User: The target is TnpV protein from Bacillaceae.
Target sequence: MVDYTMKEDGNLYPDIVNQNTSPLGTFGKQAMTYLQENNPLKFQEMKLQGNLMEKLQEIDNLAKEKVIMLMKELEEKNPISKTEDTLLKTKHKNQLKMQAEEIVMKEYVLPTIQ
Starting nanobody, numbered sequentially: EVQLQESGGGLVQAGGSLRLSCAASGRTFSIIAMGWFRQAPGKEREFVAEILLRGGFTYYADSVKGRFTISRDNAKNTVYLQMNSLKPEDTAVYYCAALVSGRIFEPYWGQGTQVTVSS

Computed backbone of the complex, before any changes:
């Protein structure tokens, strides 16, 4: 049961104790805060099991992958206008990225940690 | 718990189409996403497509984008994978997966359905 293709997708699992000792990215931090505030018993359970940080890092990595995939979809549906204005192009891309991050947080990350 | 049943696999010639279905049963109210993965012989299982059930947003692997479409039946916990313009490289066992609330990174899996695309 453990084989685990989901694991294989992002689970170059850490046969290396790597640099990633710090931190969580934005998704992992938000997930941790949400869990502490909204389900403290589950938060304590995960701490006692010794896997809290690993699970939060996994959330971070998977969420980043989902944002990348969703950005591709959003950019296809909302192509940049025909302009050479670099600031306008950057603003458009940033707006789509914020939209993608919100969707991934609300529809993917938060439901999995309830 | 959630149970998943795939259907619709089979043999098809290159350039053809197939539609896979995955019906979910059990505690389906907790499902937040459903998707498809595939595994060809000698290769690792790879992501194909996923749909988030709340917002309906879809994601695709680059290798299938533009050719495959994931969708859901509004009245049922059933998702479909419409596979068009099939290539021999799409030959694999296709697995349905369901991600449920509160089960971080432990999706439920179907048994798989074989898709074979002949040249």
């Amino acid at each position: 049961m453990v084989d685990y293709t989901m694991k294989e997708d992002g689970n170059l699992y850490p046969d290396i104790v790597n640099q990633n000792t710090s931190p969580l990215g934005t998704f992992g931090k938000q997930a941790m805060t949400y869990l502490q505030e909204n389900n403290p018993l589950k938060f304590q359970e995960m701490k006692l099991q010794g896997n809290l940080m690993e699970k939060l890092q996994e959330i971070d990595n998977l969420a980043k992958e989902k944002v990348i995939m969703l950005m591709k979809e959003l950019e296809e549906k909302n192509p940049i206008s025909k302009t050479e204005d670099t600031l306008l192009k950057t603003k458009h891309k940033n707006q789509l990225k914020m939209q993608a991050e919100e969707i991934v947080m609300k529809e993917y990350v938060l439901p999995t940690i309830q | 718990e959630v149970q998943l049943q795939e259907s619709g696999g089979g043999l098809v010639q290159a350039g053809g189409s197939l539609r896979l279905s995955c019906a979910a049963s059990g505690r389906t109210f907790s499902i937040i996403a459903m998707g498809w993965f595939r595994q060809a012989p000698g290769k690792e299982r790879e992501f194909v497509a996923e749909i988030l059930l709340r917002g309906g947003f879809t994601y695709y692997a680059d290798s299938v984008k533009g050719r495959f479409t994931i969708s859901r039946d509004n009245a049922k916990n059933t998702v479909y994978l419409q596979m068009n313009s099939l290539k021999p490289e799409d030959t694999a066992v296709y697995y349905c997966a369901a991600l449920v609330s509160g089960r971080i990174f432990e999706p439920y899996w179907g048994q798989g359905t074989q898709v074979t695309v002949s040249s």

Model: All structures here are modelled, so every effect on binding is a prediction rather than a measurement.

User: Does I104->F leave the binder's predicted affinity intact?

Model: No, predicted affinity actually increases. In CDR3, I104 touches target I59, T112 and I113. F104 keeps I59 and I113, reaches L35, K42 and M46, and hydrogen-bonds to T112 through its backbone. The larger ring probably fills this mostly hydrophobic patch better. Binder E50 and L52 also pick up target Y108. This mutant becomes the parent.

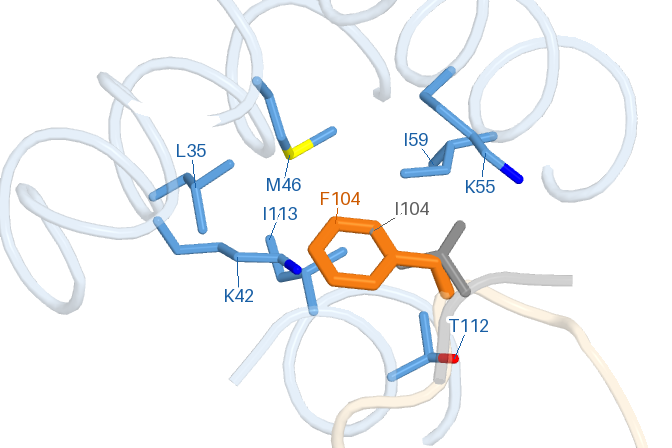
I104->F near target L35, M46, I59 and I113, with the old side chain gray, the new one orange and target residues blue. Each close-up shows one of several predicted models, with close polar atoms joined by dashes; the description keeps to bonds found in a majority of the models.

User: Up, down or flat: how does Y59->V with G102->I affect predicted binding?

Model: Sharply down. In CDR2, Y59 lies against target M69, L70 and Y108, while the short valine reaches only M69. In CDR3, I102 gains target Q114 but loses glycine's backbone hydrogen bond to P111. Either change could be responsible, and the parent stays.

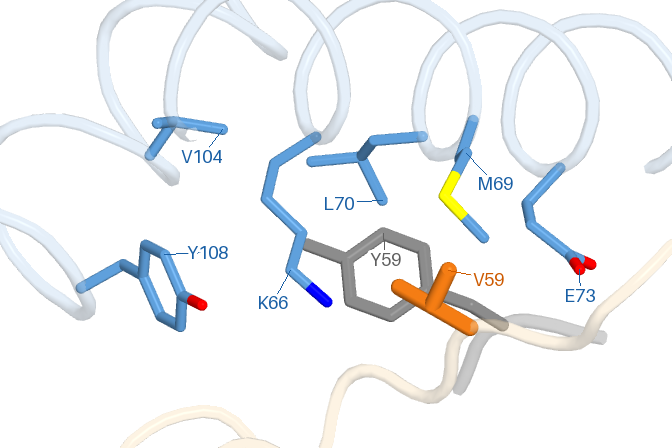
Y59->V near target M69, L70 and Y108.

User: How do E50->M, T58->S and F105->I together alter the modelled interaction?

Model: It is greatly diminished, with no reliable bound structure. In the parent, CDR2's E50 forms a salt bridge with target K66 and a hydrogen bond with Y108, which methionine cannot replicate. CDR3's F105 nestles among target I59, L62, Y108, V109 and T112, whereas T58 is peripheral. Losing the charge or the ring seems the likelier cause.

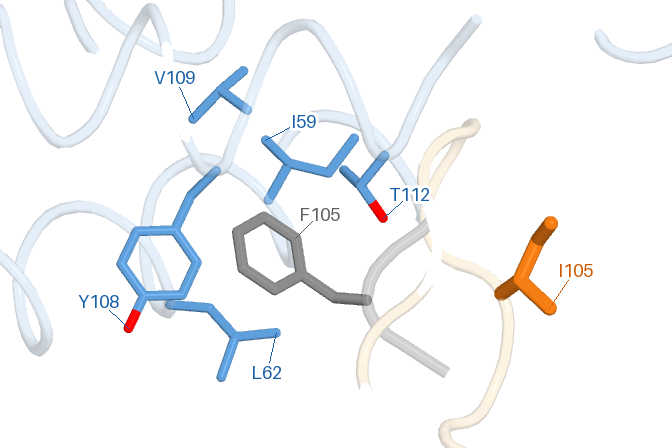
F105->I overlaid on the parent's pose, near target I59, L62 and Y108.

User: Which direction does predicted binding move with F57->W?

Model: Nowhere; it stays about flat. Both rings at this CDR2 position contact target L70 and L74, and tryptophan trades E73 for I103. Binder Y59 gains target K66, but binder E50 loses Y108, so gains and losses may cancel. The change is not kept.

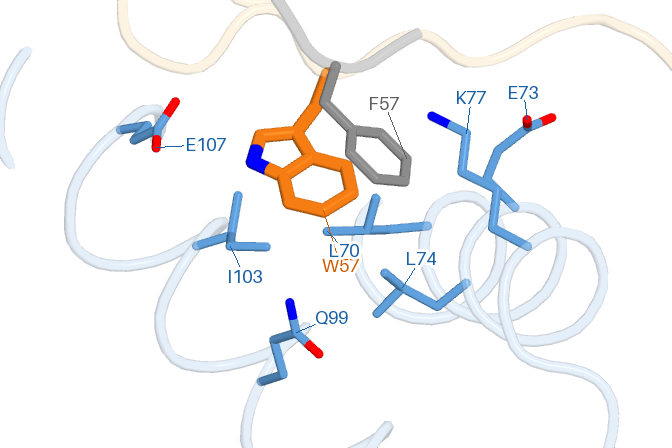
F57->W near target L70, E73, L74 and I103.

User: Explain what L52->E, R54->D and F104->W are expected to do to binding.

Model: They are expected to impair it severely, and no dependable complex emerges. CDR2's L52 rests on target E107 and Y108, and R54 grazes E107, so two new acids there could be repelled. Tryptophan may also overfill F104's patch. These effects cannot be separated.

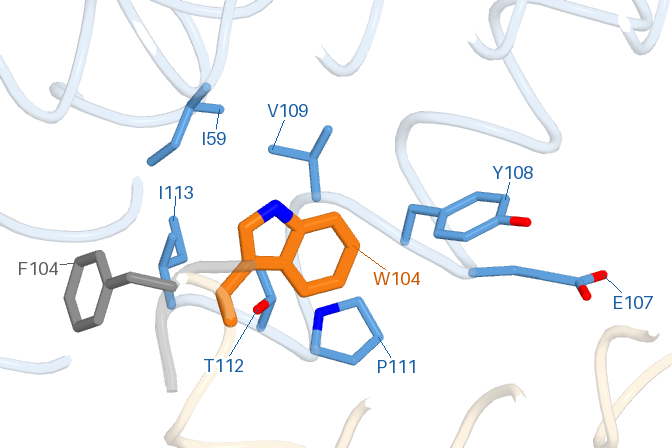
F104->W overlaid on the parent's pose, near target I59, T112 and I113.

User: Assume I32->V is introduced. Is binding predicted to drop?

Model: Yes, it is predicted to drop. Both side chains at this CDR1 position touch target P111 and T112, so local contacts don't explain it. Binder E50 and Y59 both lose target Y108, which suggests an indirect cost. The parent keeps I32.

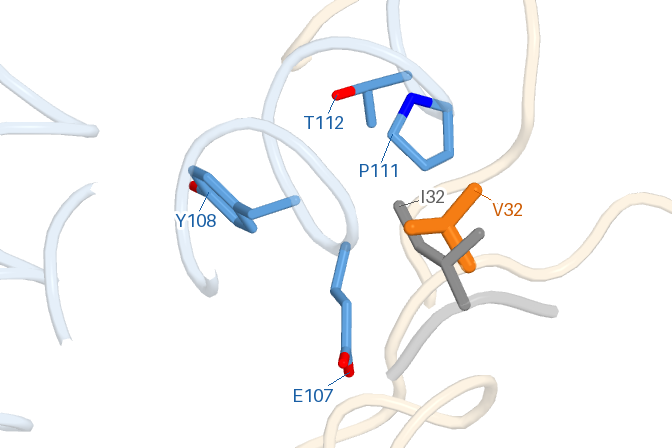
I32->V near target Y108, P111 and T112.

User: Do R54->Y, L99->R and G102->Y leave predicted affinity intact?

Model: No, predicted affinity drops steeply, with no credible binding arrangement. R54 only brushes target E107, but CDR3's L99 leans on target Y108, and G102 makes backbone hydrogen bonds with P111 and T112. A charge at 99 or a ring at 102 could disrupt that close fit.

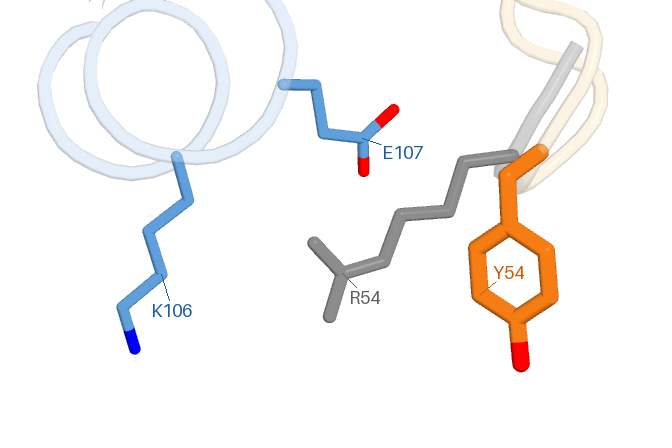
R54->Y overlaid on the parent's pose, near target K106 and E107.

User: Up, down or flat for predicted binding with I32->F, L99->V and F104->Q?

Model: Far down, and the binder has no trustworthy placement. The mutant adds bulk where I32 meets target P111 and T112, shortens the residue against Y108, and puts a polar amide in F104's hydrophobic patch. Any of these could contribute.

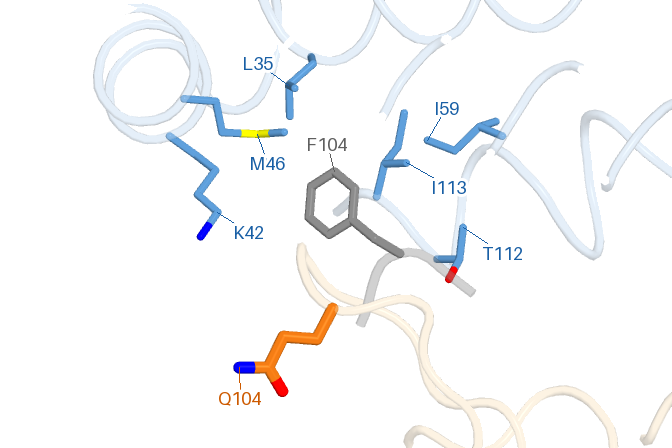
F104->Q overlaid on the parent's pose, near target L35, M46, I59 and I113.

User: How do G55->K and G102->Q alter the modelled interaction?

Model: It is much diminished, and the bound position is uncertain. Both glycines hydrogen-bond through their backbones, CDR2's G55 to target E107 and G102 to target P111 and T112. Side chains may crowd these sites or disfavor the loop shapes glycine allows.

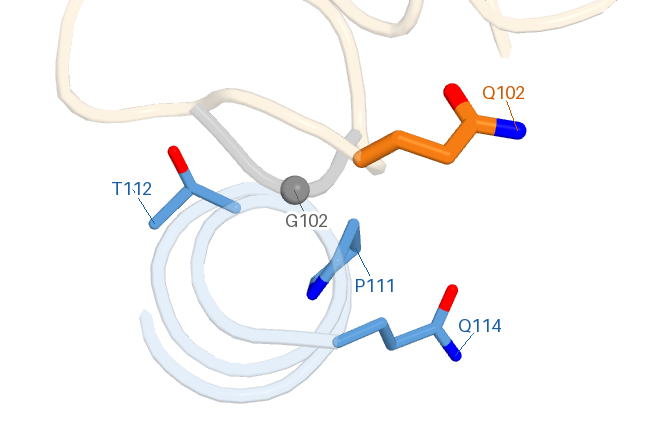
G102->Q overlaid on the parent's pose, near target P111, T112 and Q114.

User: Which way does predicted binding move with F57->W plus L99->F?

Model: Upward. W57 again trades target E73 for I103, and F99 contacts Y108 as leucine does. Binder I32, Y59 and Y60 gain target Y108, K66 and E73 respectively, though Y59 loses Y108. Since F57->W alone is neutral, F99 probably helps, by itself or in concert with W57. Both enter the parent.

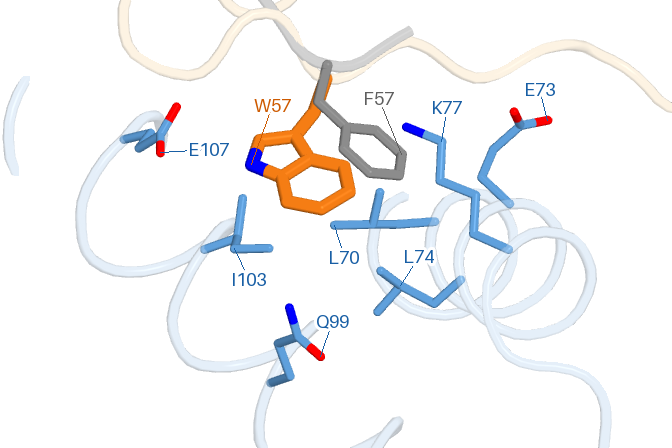
F57->W near target L70, L74 and I103.

User: Explain what R103->H does to predicted binding.

Model: It leaves predicted binding essentially unchanged. This CDR3 residue makes a backbone hydrogen bond with target T112, which histidine preserves, so the side chain seems to matter little. R103 stays.

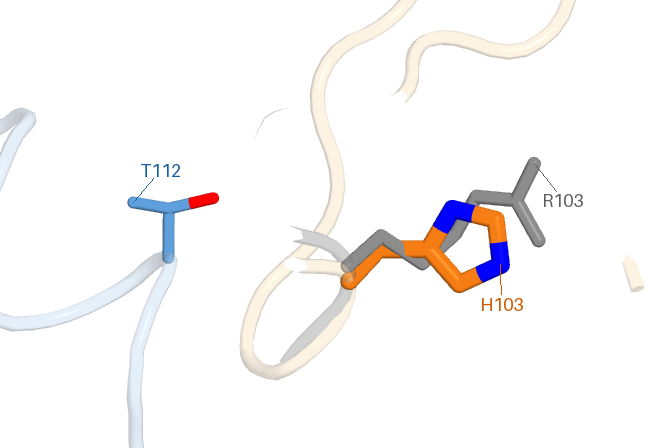
R103->H near target T112.

User: Assume I32->V, Y59->F and S101->L are introduced. Is binding predicted to drop?

Model: No, it's predicted to rise. V32 keeps isoleucine's contacts with target Y108, P111 and T112. F59 adds target L70 and V104 to K66 and M69. In CDR3, L101 settles against target P111, which serine only skims. Closer nonpolar packing may explain the gain, but this mutant alone cannot assign credit. All three carry forward.

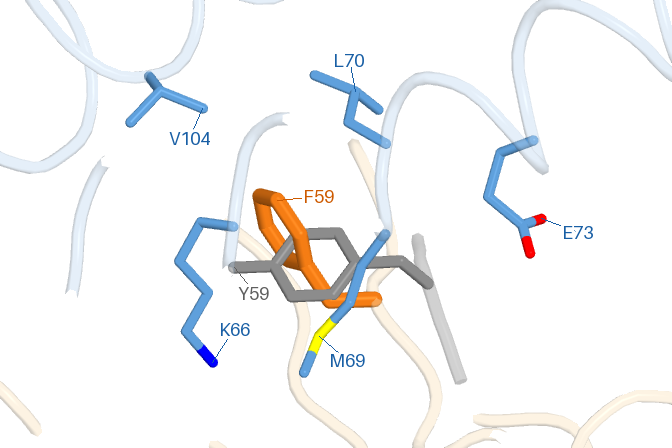
Y59->F near target K66, M69, L70 and V104.

User: Do W57->L, F59->Y and F104->L leave predicted affinity intact?

Model: No, predicted affinity falls sharply, with no convincing complex. Leucines replace the rings that cover target L70, L74 and I103 and the patch around L35, M46 and I59, while a hydroxyl returns near V104. Poorer hydrophobic packing is a plausible cause, and the parent stands.

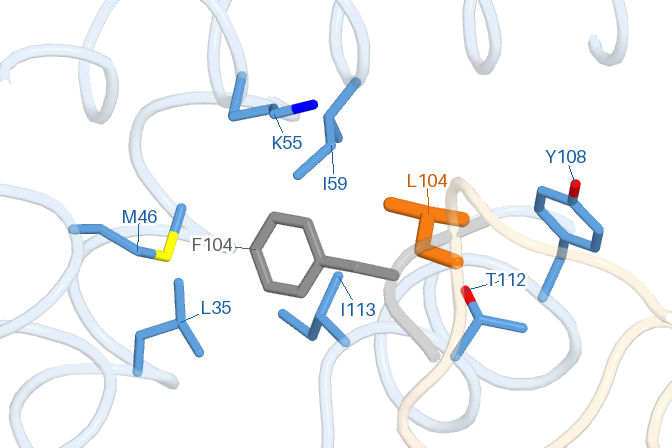
F104->L near target L35, M46, I59 and I113.

User: Up, down or flat: how does F59->Y alone affect predicted binding?

Model: Down. Tyrosine keeps target K66, M69 and L70 but loses V104. Binder V32 also loses target Y108 and T112, and E50 loses its hydrogen bond to Y108. The hydroxyl probably suits this largely nonpolar spot poorly, which supports a role for F59 in the earlier gain. F59 stays.

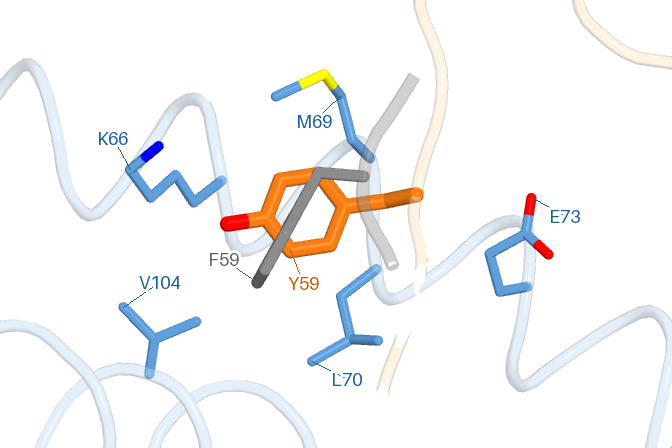
F59->Y near target K66, M69, L70 and V104.

User: How does T58->I alter the modelled interaction?

Model: It leaves it practically unaltered. Either side chain at this CDR2 position makes only glancing contact with target L70 and E73, so extra hydrophobicity likely has little to act on. T58 remains.

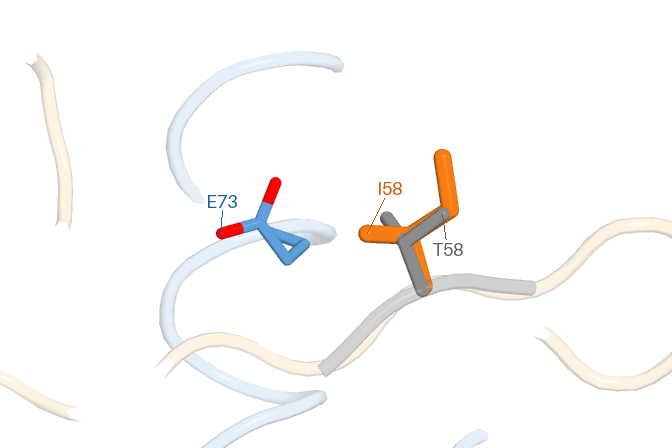
T58->I near target E73.

User: Which direction does predicted binding move with L101->S?

Model: Nowhere; it stays roughly level. Serine replaces leucine's packing on target P111 with a hydrogen bond to that residue's backbone. Nearby, binder G102 trades a backbone bond to target P111 for one to Q114, and R103 loses its bond to T112. Leucine appears dispensable, though the parent retains it.

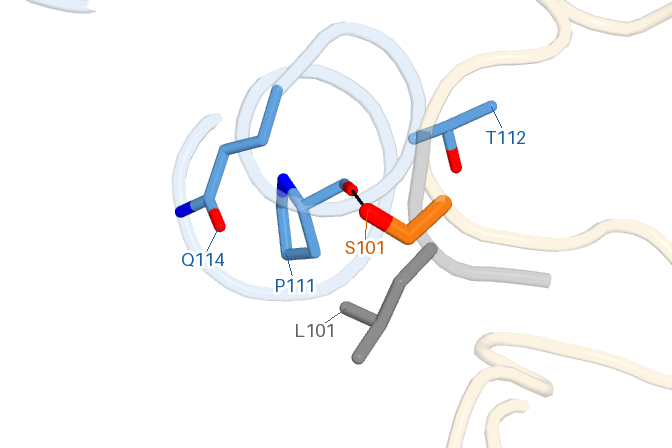
L101->S near target P111, T112 and Q114.

User: Which design is best overall, and what does this target want?

Model: The best carries I32->V, F57->W, Y59->F, L99->F, S101->L and I104->F. It has a confidently modelled interface and is predicted to bind far better than the start.
Its sequence: EVQLQESGGGLVQAGGSLRLSCAASGRTFSIVAMGWFRQAPGKEREFVAEILLRGGWTFYADSVKGRFTISRDNAKNTVYLQMNSLKPEDTAVYYCAAFVLGRFFEPYWGQGTQVTVSS

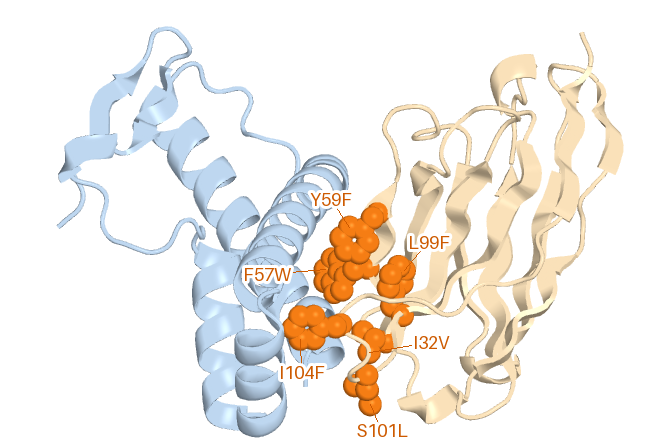
The final complex, with the target pale blue, the binder pale orange and side chains that differ from the start as orange spheres.

The predictions favor aromatic side chains against the target's hydrophobic helical surfaces. Binder F104 covers target L35, M46, I59 and I113, and F105 covers I59, L62, Y108 and V109. Position 59 prefers phenylalanine to tyrosine beside target M69, L70 and V104. W57 by target L70, L74 and I103 is favored when paired with F99.

The polar contacts retained are binder E50 with target K66 and Y108, framework D62 and K65 with target K72, E73 and E76, and backbone bonds from G55 and residues 102 to 104. Binder positions 58, 101 and 103 tolerate the alternatives tried, while valine at 32 hurts alone but is carried in a favorable combination.

The predictions argue against replacing the two glycines, removing E50's charge, shrinking the interface rings or placing acids near target E107, although those warnings come from mutants with several changes at once.